# Antibody Fv variants against a Rubrobacter SCP2 domain-containing protein

Target, an SCP2 domain-containing protein from Rubrobacter: MEYGSAREYFEKMREELDADQIRELKGTYGFDIRDAGKFIVRFNEDGTLEVFDGDAGVEPDCTLMAKEKDWLSIVSGKTKPMSAFMTNKLKVKGSLGKAMKLQKVLDGGSR

Starting Fv, with heavy chain (HC) and light chain (LC) each numbered sequentially: VH: QVQLVQSGAEVKKPGASVKVSCKASGYTFTTALIHWVRQAPGQGLEWMGYIVPSVGLTKYNEKFKGKATMTSDTSASTAYMELSSLRSDDTAVYYCARTRAGYLAFAYWGQGTTVTVSS VL: DIVMTQSPSTLSASVGDRVTITCKASQSIDDFLAWYQQKPGKAPKLLISDATTLESGVPSRFSGSGSGTEFTLTISSLQPDDFATYFCQQNDDLPFTFGQGTKLEIK

The two are predicted to dock like this:
Amino acid sequence: MEYGSAREYFEKMREELDADQIRELKGTYGFDIRDAGKFIVRFNEDGTLEVFDGDAGVEPDCTLMAKEKDWLSIVSGKTKPMSAFMTNKLKVKGSLGKAMKLQKVLDGGSR
Amino acid sequence: QVQLVQSGAEVKKPGASVKVSCKASGYTFTTALIHWVRQAPGQGLEWMGYIVPSVGLTKYNEKFKGKATMTSDTSASTAYMELSSLRSDDTAVYYCARTRAGYLAFAYWGQGTTVTVSS
Amino acid sequence: DIVMTQSPSTLSASVGDRVTITCKASQSIDDFLAWYQQKPGKAPKLLISDATTLESGVPSRFSGSGSGTEFTLTISSLQPDDFATYFCQQNDDLPFTFGQGTKLEIK
Repeated sequence: MEYGSAREYFEKMREELDADQIRELKGTYGFDIRDAGKFIVRFNEDGTLEVFDGDAGVEPDCTLMAKEKDWLSIVSGKTKPMSAFMTNKLKVKGSLGKAMKLQKVLDGGSR
Repeated sequence: QVQLVQSGAEVKKPGASVKVSCKASGYTFTTALIHWVRQAPGQGLEWMGYIVPSVGLTKYNEKFKGKATMTSDTSASTAYMELSSLRSDDTAVYYCARTRAGYLAFAYWGQGTTVTVSS
Repeated sequence: DIVMTQSPSTLSASVGDRVTITCKASQSIDDFLAWYQQKPGKAPKLLISDATTLESGVPSRFSGSGSGTEFTLTISSLQPDDFATYFCQQNDDLPFTFGQGTKLEIK
């Protein structure tokens, strides 16, 4: 799936993940996308997710950081998440376990 | 097959330095982190940190900041860990380790390098 | 730091016994738990990743269970080759931390 912006990706994220994927991710993820903004996504045990603009006092379990161009390349499948991490185009703060689960979802998605 | 081969045992005096090497083969060296783990005599395992070989980015366990310095040489497919200002309680076996893709558990281990610090 | 506590510290058992080793985390680590076997003079060997996933080439008598804060390694029918020290390890958050180990002794 190709996205025109990081905001578009997060707005459509609910449509791209099924309930089992959301339960697998379970937790709160921060996304600090340079040139686009900060997003917080909560993945709930009931298979729903919530997207919040900004970082209004919520401390995520892990935070992924990238330039918008690099983020869009990752979520479109043009760049593997691990390759971006190894080349410092994707940075992770906090829980590496949660970041790894997200990496598997992003890499295993057929986009 | 993935292989991590470490340098040989070292005996050092207090105050000296030692540099342990970990040569990787069987995969593209820049595609995975190299972690370092220590095991003091009769003790459990202790994670020391990792290096991202492609860019040289490091993350240290706070306990080893200032003691350990991790580097890599991508042209030689080799990671290094230098221990400075050695003390007798730095006596341990030092392992390099790597995860399997998609997991954070250490699927591949070097054979270990024994560093003995004695006066 | 996440503290990993194993029990028992030493376990004596006979060939053919079913044995269990428990690992407790000081906070939830979901399923980010590995089990390792280590024999004297050797590097640790990965047995189980993600709490329950058996590593390739590891005998099926080994199994892992648990999530959150409590985890169990089970050997369903103990063999002479299983005499070793076992470590759990959390890999959810840095610094990664190991349990203190369980020495499995065969009677």

All structures and changes in binding described here came from computation, and none was measured.

## Mutant 1: LC position 94

Phenylalanine in place of LC Leu94 left the Fv a weaker predicted binder than the starting design, which served as the first reference. From CDR-L3, the leucine had rested against target Leu96. The mutant could not be placed reliably on the target, but a rigid ring may have suited this hydrophobic spot less well than a branched aliphatic chain.

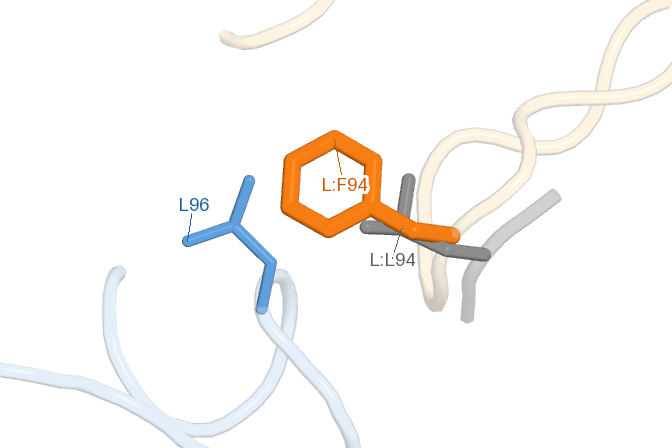
Phenylalanine in place of LC Leu94 beside target Leu96, with the old side chain gray, the new one orange and the target blue. These views use one predicted model apiece and draw its polar contacts as dashes; a bond that most other predictions lack is treated as absent in the text.

## Mutant 2: HC positions 30 and 53

Relative to the reference, isoleucine in place of HC Thr30 and leucine in place of HC Pro53 greatly weakened the predicted association. The original residues, in CDR-H1 and CDR-H2 respectively, had only grazed target Met86, and the new arrangement was uncertain. Losing proline may have loosened its loop, although neither swap was tested alone.

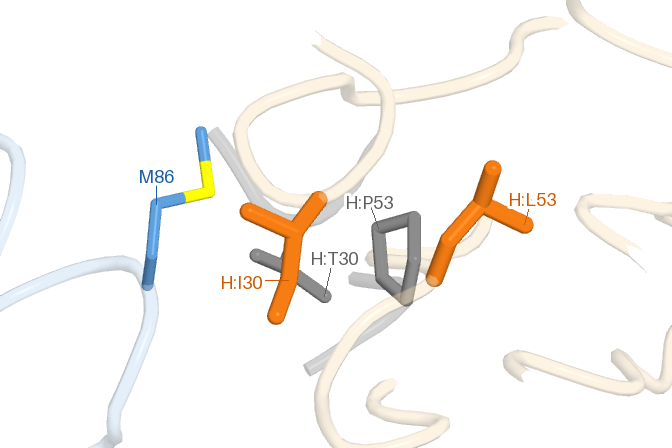
Isoleucine in place of HC Thr30 and leucine in place of HC Pro53, near target Met86.

## Mutant 3: LC positions 32 and 92

For this Fv, methionine in place of LC Phe32 together with serine in place of LC Asp92 was predicted to hinder binding. The CDR-L1 ring had lain against target Gly97 and Lys101. The CDR-L3 aspartate had hydrogen-bonded to target Ser95 and, backbone to backbone, to Leu96 and Gly97. No dependable structure showed which contacts suffered.

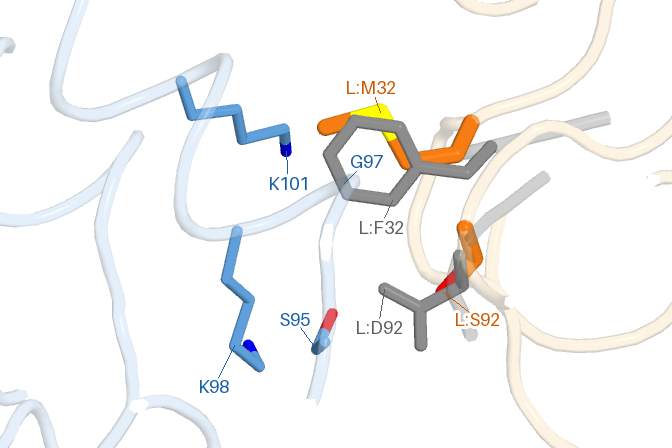
Methionine in place of LC Phe32 and serine in place of LC Asp92, with target Ser95, Gly97, Lys98 and Lys101.

## Mutant 4: HC position 32

The Fv received glycine in place of HC Ala32, and its modelled grip loosened. This CDR-H1 alanine had scarcely reached target Met86, and the mutant's placement was unresolved, so contacts did not explain the loss. Glycine may have made the loop more flexible and costlier to order.

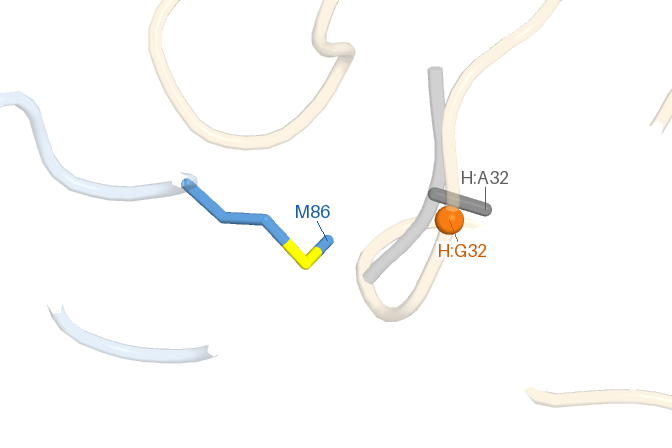
Glycine in place of HC Ala32, near target Met86.

## Mutant 5: LC position 92

With threonine in place of LC Asp92, predicted binding improved. Threonine kept the hydrogen bond to target Ser95 and the main-chain bonds with Leu96 and Gly97, while adding another to the Gly97 backbone. Its short hydroxyl side chain plausibly suited the start of this target helix, where backbone groups lack partners. This mutant became the reference.

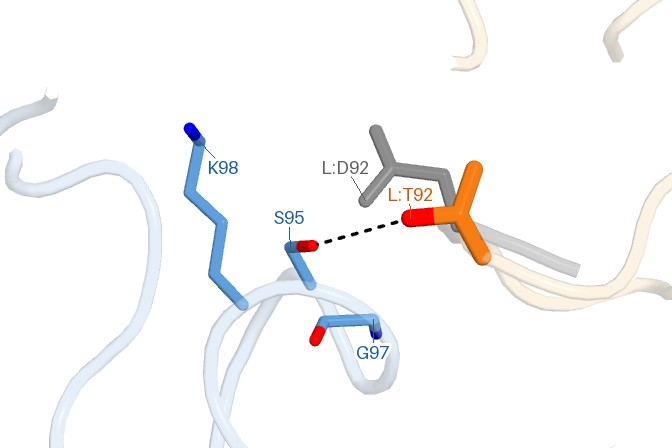
Threonine in place of LC Asp92, with target Ser95, Gly97 and Lys98.

## Mutant 6: HC position 102

Aspartate in place of HC Gly102 left the Fv about as good a predicted binder as before. Both residues hydrogen-bonded to target Lys104 through the CDR-H3 backbone, which probably explained the tolerance. The added carboxylate formed no salt bridge, and the swap was not kept.

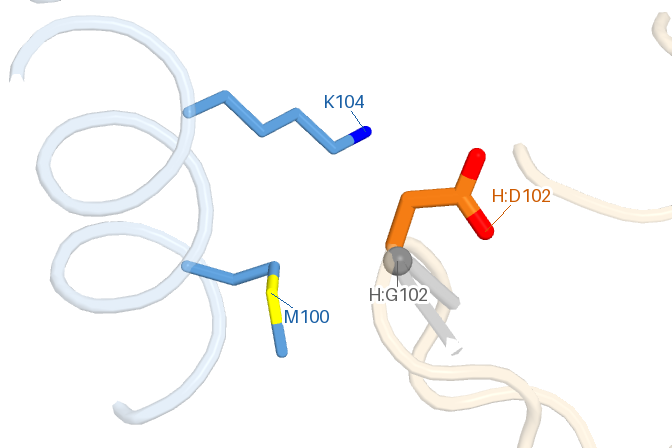
Aspartate in place of HC Gly102, with target Met100 and Lys104.

## Mutant 7: LC position 30

Compared with the reference, serine in place of LC Asp30 sharply weakened the computed association. This CDR-L1 aspartate had formed a salt bridge with target Lys101 in the reference, and with Lys98 in the starting design. The mutant gave no trustworthy structure, but neutral serine presumably could not replace a negative charge facing these lysines.

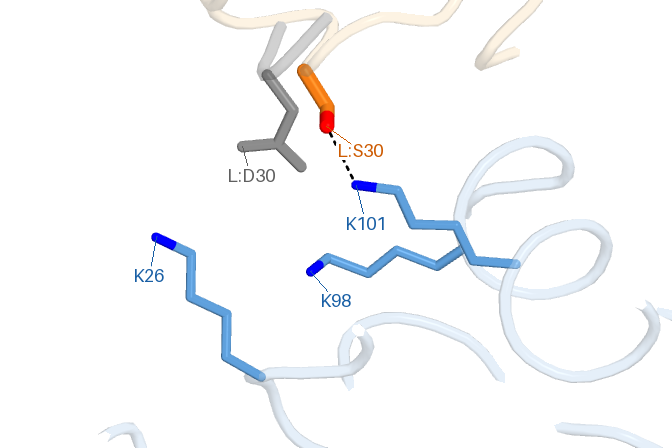
Serine in place of LC Asp30, with target Lys26, Lys98 and Lys101.

## Mutant 8: HC position 52

Asparagine in place of HC Val52 was predicted to help binding. Valine, in CDR-H2, had simply leaned on target Met86. Asparagine preserved that contact and also hydrogen-bonded to the Met86 backbone, apparently satisfying a polar group with little change in bulk. The swap joined LC Thr92 in the new reference.

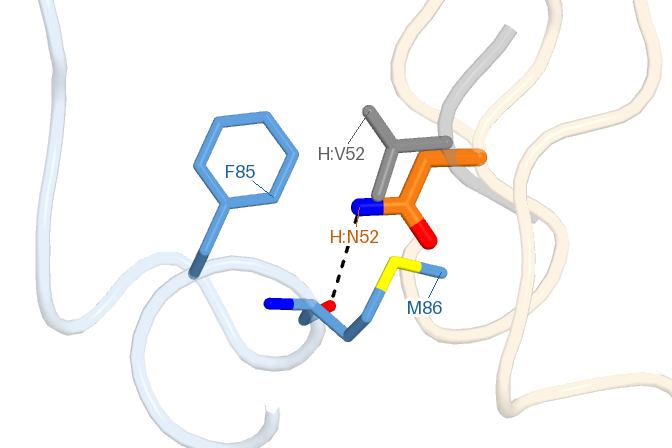
Asparagine in place of HC Val52, with target Phe85 and Met86.

## Mutant 9: HC position 52

The Fv was given phenylalanine in place of HC Asn52. Its predicted hold became far looser. The ring could not supply the amide's hydrogen bond to the backbone of target Met86 and may have been too bulky, although its position remained uncertain.

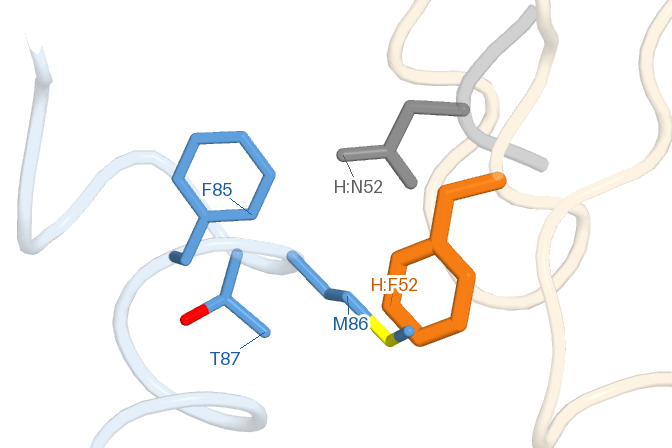
Phenylalanine in place of HC Asn52, with target Phe85, Met86 and Thr87.

## Mutant 10: LC position 32

With tyrosine in place of LC Phe32, computed binding deteriorated severely. Phenylalanine had covered target Gly97 and Lys101, where glycine allows a close approach to the helix. The extra hydroxyl may have been crowded or buried without a partner, but no reliable model confirmed either explanation.

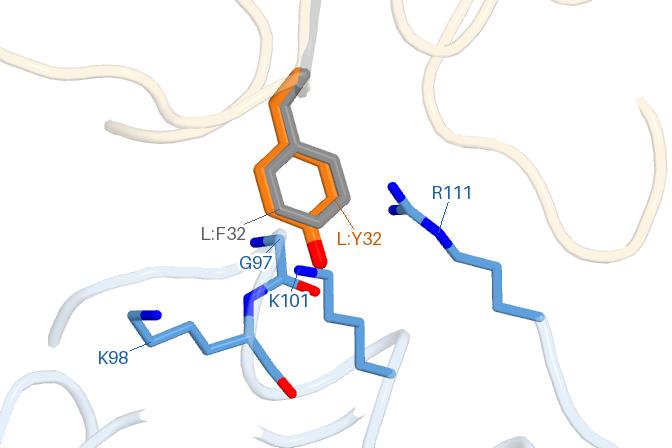
Tyrosine in place of LC Phe32, overlaid on the earlier design's pose, with target Gly97, Lys98, Lys101 and Arg111.

## Mutant 11: LC positions 50 and 92

Valine in place of LC Asp50 and tyrosine in place of LC Thr92 left a much weaker predicted binder. The CDR-L2 aspartate had brushed target Lys104, whereas valine made no lasting contact. Tyrosine lay against target Ser95 and Lys98 and kept the main-chain bond with Leu96, but lost that with Gly97 and bonded to Ser95 only through its own backbone. Either the altered bonding or the lost charge could have been responsible.

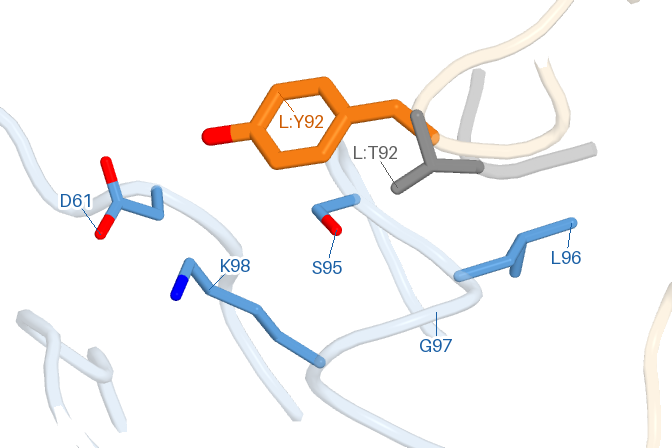
Tyrosine in place of LC Thr92, with target Asp61 and Ser95 through Lys98.

## Mutant 12: HC position 104

Relative to the reference, tyrosine in place of HC Leu104 greatly weakened the modelled association. The CDR-H3 leucine had nestled against target Leu96 and Met100. Tyrosine could not be located with confidence, but its larger ring and polar tip probably fitted this nonpolar patch poorly.

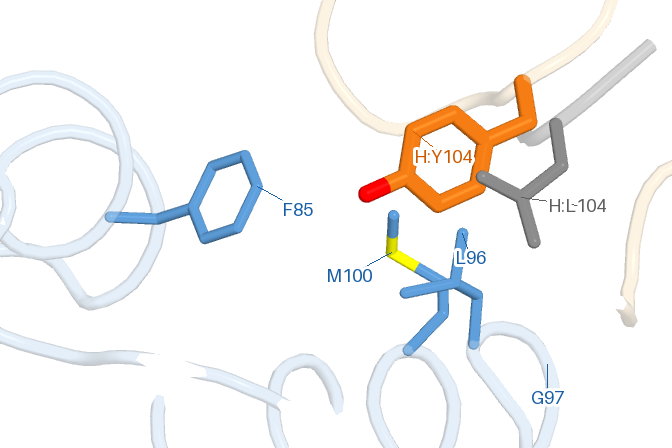
Tyrosine in place of HC Leu104, with target Phe85, Leu96, Gly97 and Met100.

## Mutant 13: HC position 31 and LC position 92

Aspartate in place of both HC Thr31 and LC Thr92 was predicted to hinder binding severely. The CDR-H1 threonine had only skimmed target Met86, while the LC threonine had bonded to target Ser95, Leu96 and Gly97. The new contacts were unresolved. Undoing the swap of mutant 5 may have cost something, as may the new HC charge.

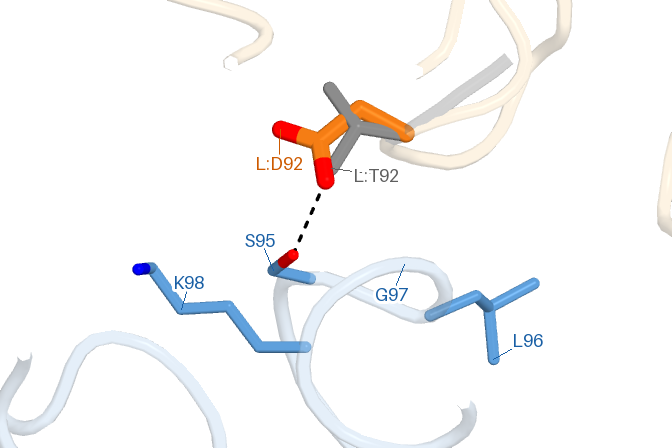
Aspartate in place of LC Thr92, with target Ser95 through Lys98.

## Mutant 14: HC position 52

The Fv was altered to carry methionine in place of HC Asn52, and its computed grip slackened greatly. Methionine touched target Phe85 as well as Met86, but gave up the hydrogen bond to the Met86 backbone. Together with valine and phenylalanine, it suggested that a compact polar group mattered more here than wider hydrophobic contact.

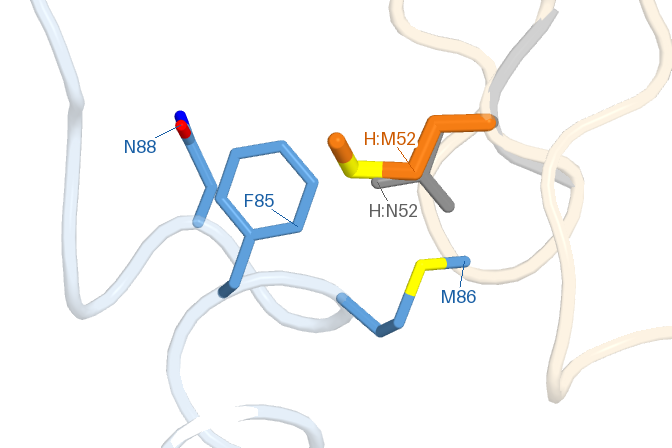
Methionine in place of HC Asn52, with target Phe85, Met86 and Asn88.

## Mutant 15: LC position 92

With alanine in place of LC Thr92, predicted binding fell far below that of the reference. Only the main-chain bond with target Leu96 survived, and those to Ser95 and Gly97 disappeared. The polar side chain therefore seemed both to bond directly and to help align its own backbone.

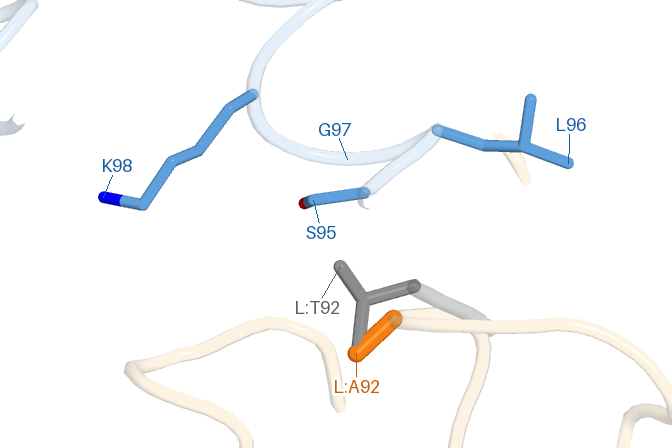
Alanine in place of LC Thr92, with target Ser95 through Lys98.

## Mutant 16: LC positions 92 and 93

Aspartate in place of LC Thr92 and isoleucine in place of LC Asp93 left the Fv a stronger predicted binder. LC Asp92 kept the bonds to target Ser95 and Leu96, pressed against Ser95, and reached the Gly97 backbone through its side chain instead of its main chain. LC residue 93 had only marginal contact with target Gly94 and Ser95, before and after.

Contacts did not fully explain the gain, since aspartate had lost to threonine in mutant 5. Removing the adjacent negative charge may have helped CDR-L3 settle, but isoleucine was never tested alone. Both swaps entered the reference.

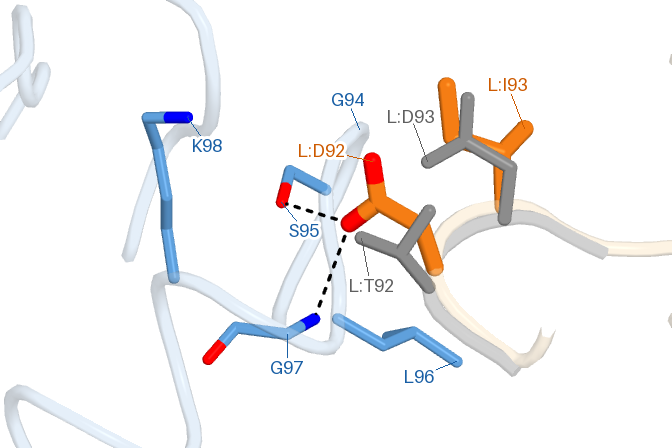
Aspartate in place of LC Thr92 and isoleucine in place of LC Asp93, with target Gly94 through Lys98.

## Mutant 17: HC position 33 and LC position 92

Against the reference, asparagine in place of both HC Leu33 and LC Asp92 weakened the predicted association. The CDR-H1 leucine had spanned target Phe85 and Met86, but asparagine reached only Met86. LC Asn92 retained the hydrogen bonds while losing the charge and the close fit against target Ser95. Reduced hydrophobic contact was a plausible cause, though the two effects could not be separated.

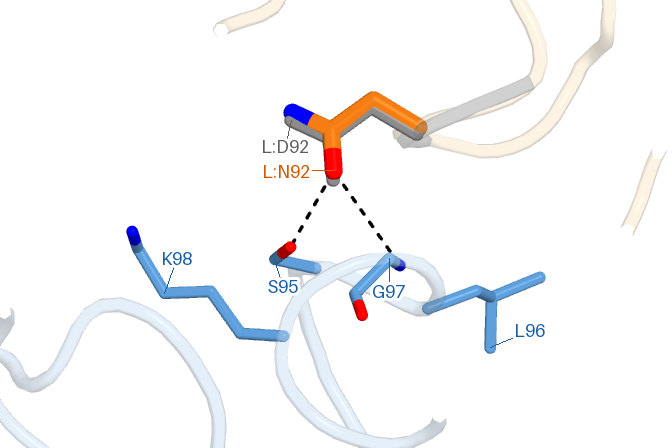
Asparagine in place of LC Asp92, with target Ser95 through Lys98.

## Mutant 18: LC position 31

For this Fv, glycine in place of LC Asp31 was roughly neutral for predicted binding. A CDR-L1 salt bridge to target Lys101 vanished, and glycine made no persistent contact. The bridge may have been worth little, as is common for ion pairs exposed to water. The reference kept its aspartate.

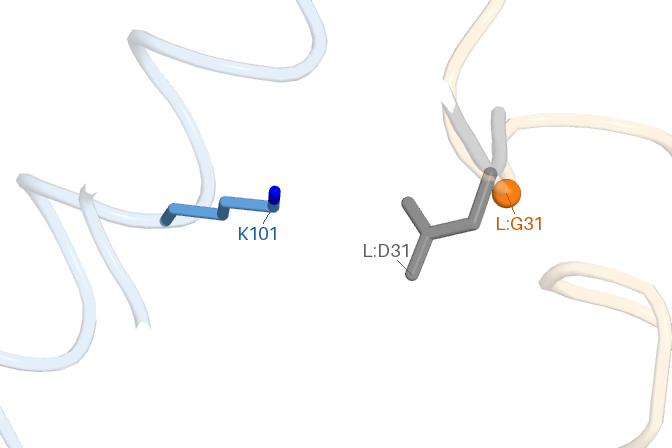
Glycine in place of LC Asp31, near target Lys101.

## The final design and the target's preferences

Mutant 16 was the best overall, with far stronger predicted binding than the starting Fv. It carried asparagine in place of HC Val52 and isoleucine in place of LC Asp93, LC position 92 having returned to aspartate.

Final sequence: VH: QVQLVQSGAEVKKPGASVKVSCKASGYTFTTALIHWVRQAPGQGLEWMGYINPSVGLTKYNEKFKGKATMTSDTSASTAYMELSSLRSDDTAVYYCARTRAGYLAFAYWGQGTTVTVSS VL: DIVMTQSPSTLSASVGDRVTITCKASQSIDDFLAWYQQKPGKAPKLLISDATTLESGVPSRFSGSGSGTEFTLTISSLQPDDFATYFCQQNDILPFTFGQGTKLEIK

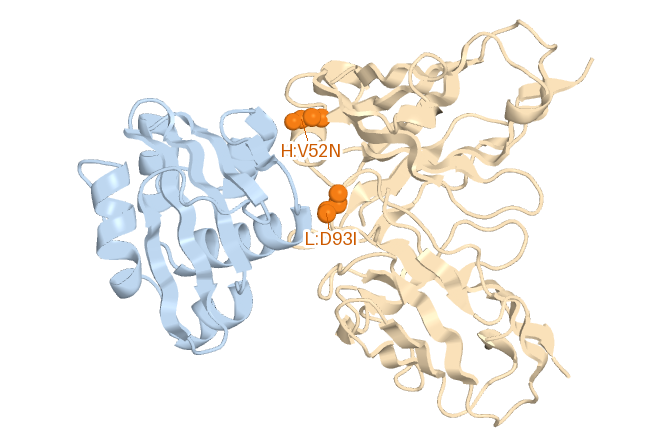
The final complex, with the target pale blue, the Fv pale orange and side chains differing from the start as orange spheres.

Around target Phe85 and Met86, the predictions favored a compact, hydrogen-bonding asparagine at HC 52 and, on the evidence of a paired swap, leucine at HC 33. Around target Leu96 they preferred leucines at HC 104 and LC 94 to the aromatics tried. Over target Gly97 they favored phenylalanine at LC 32, with a negative charge at LC 30 facing the nearby lysines.

Against target Ser95 to Gly97, the modelled preference at LC 92 was for a short polar side chain that depended on its neighbor: threonine did better beside LC Asp93, while aspartate paired with LC Ile93 did best. LC 31 and HC 102 each tolerated the one swap tried. The predictions argued against bulky hydrophobic residues at HC 52, an added hydroxyl at LC 32, alanine at LC 92 and, more tentatively, loosening the HC loops by adding glycine or removing proline.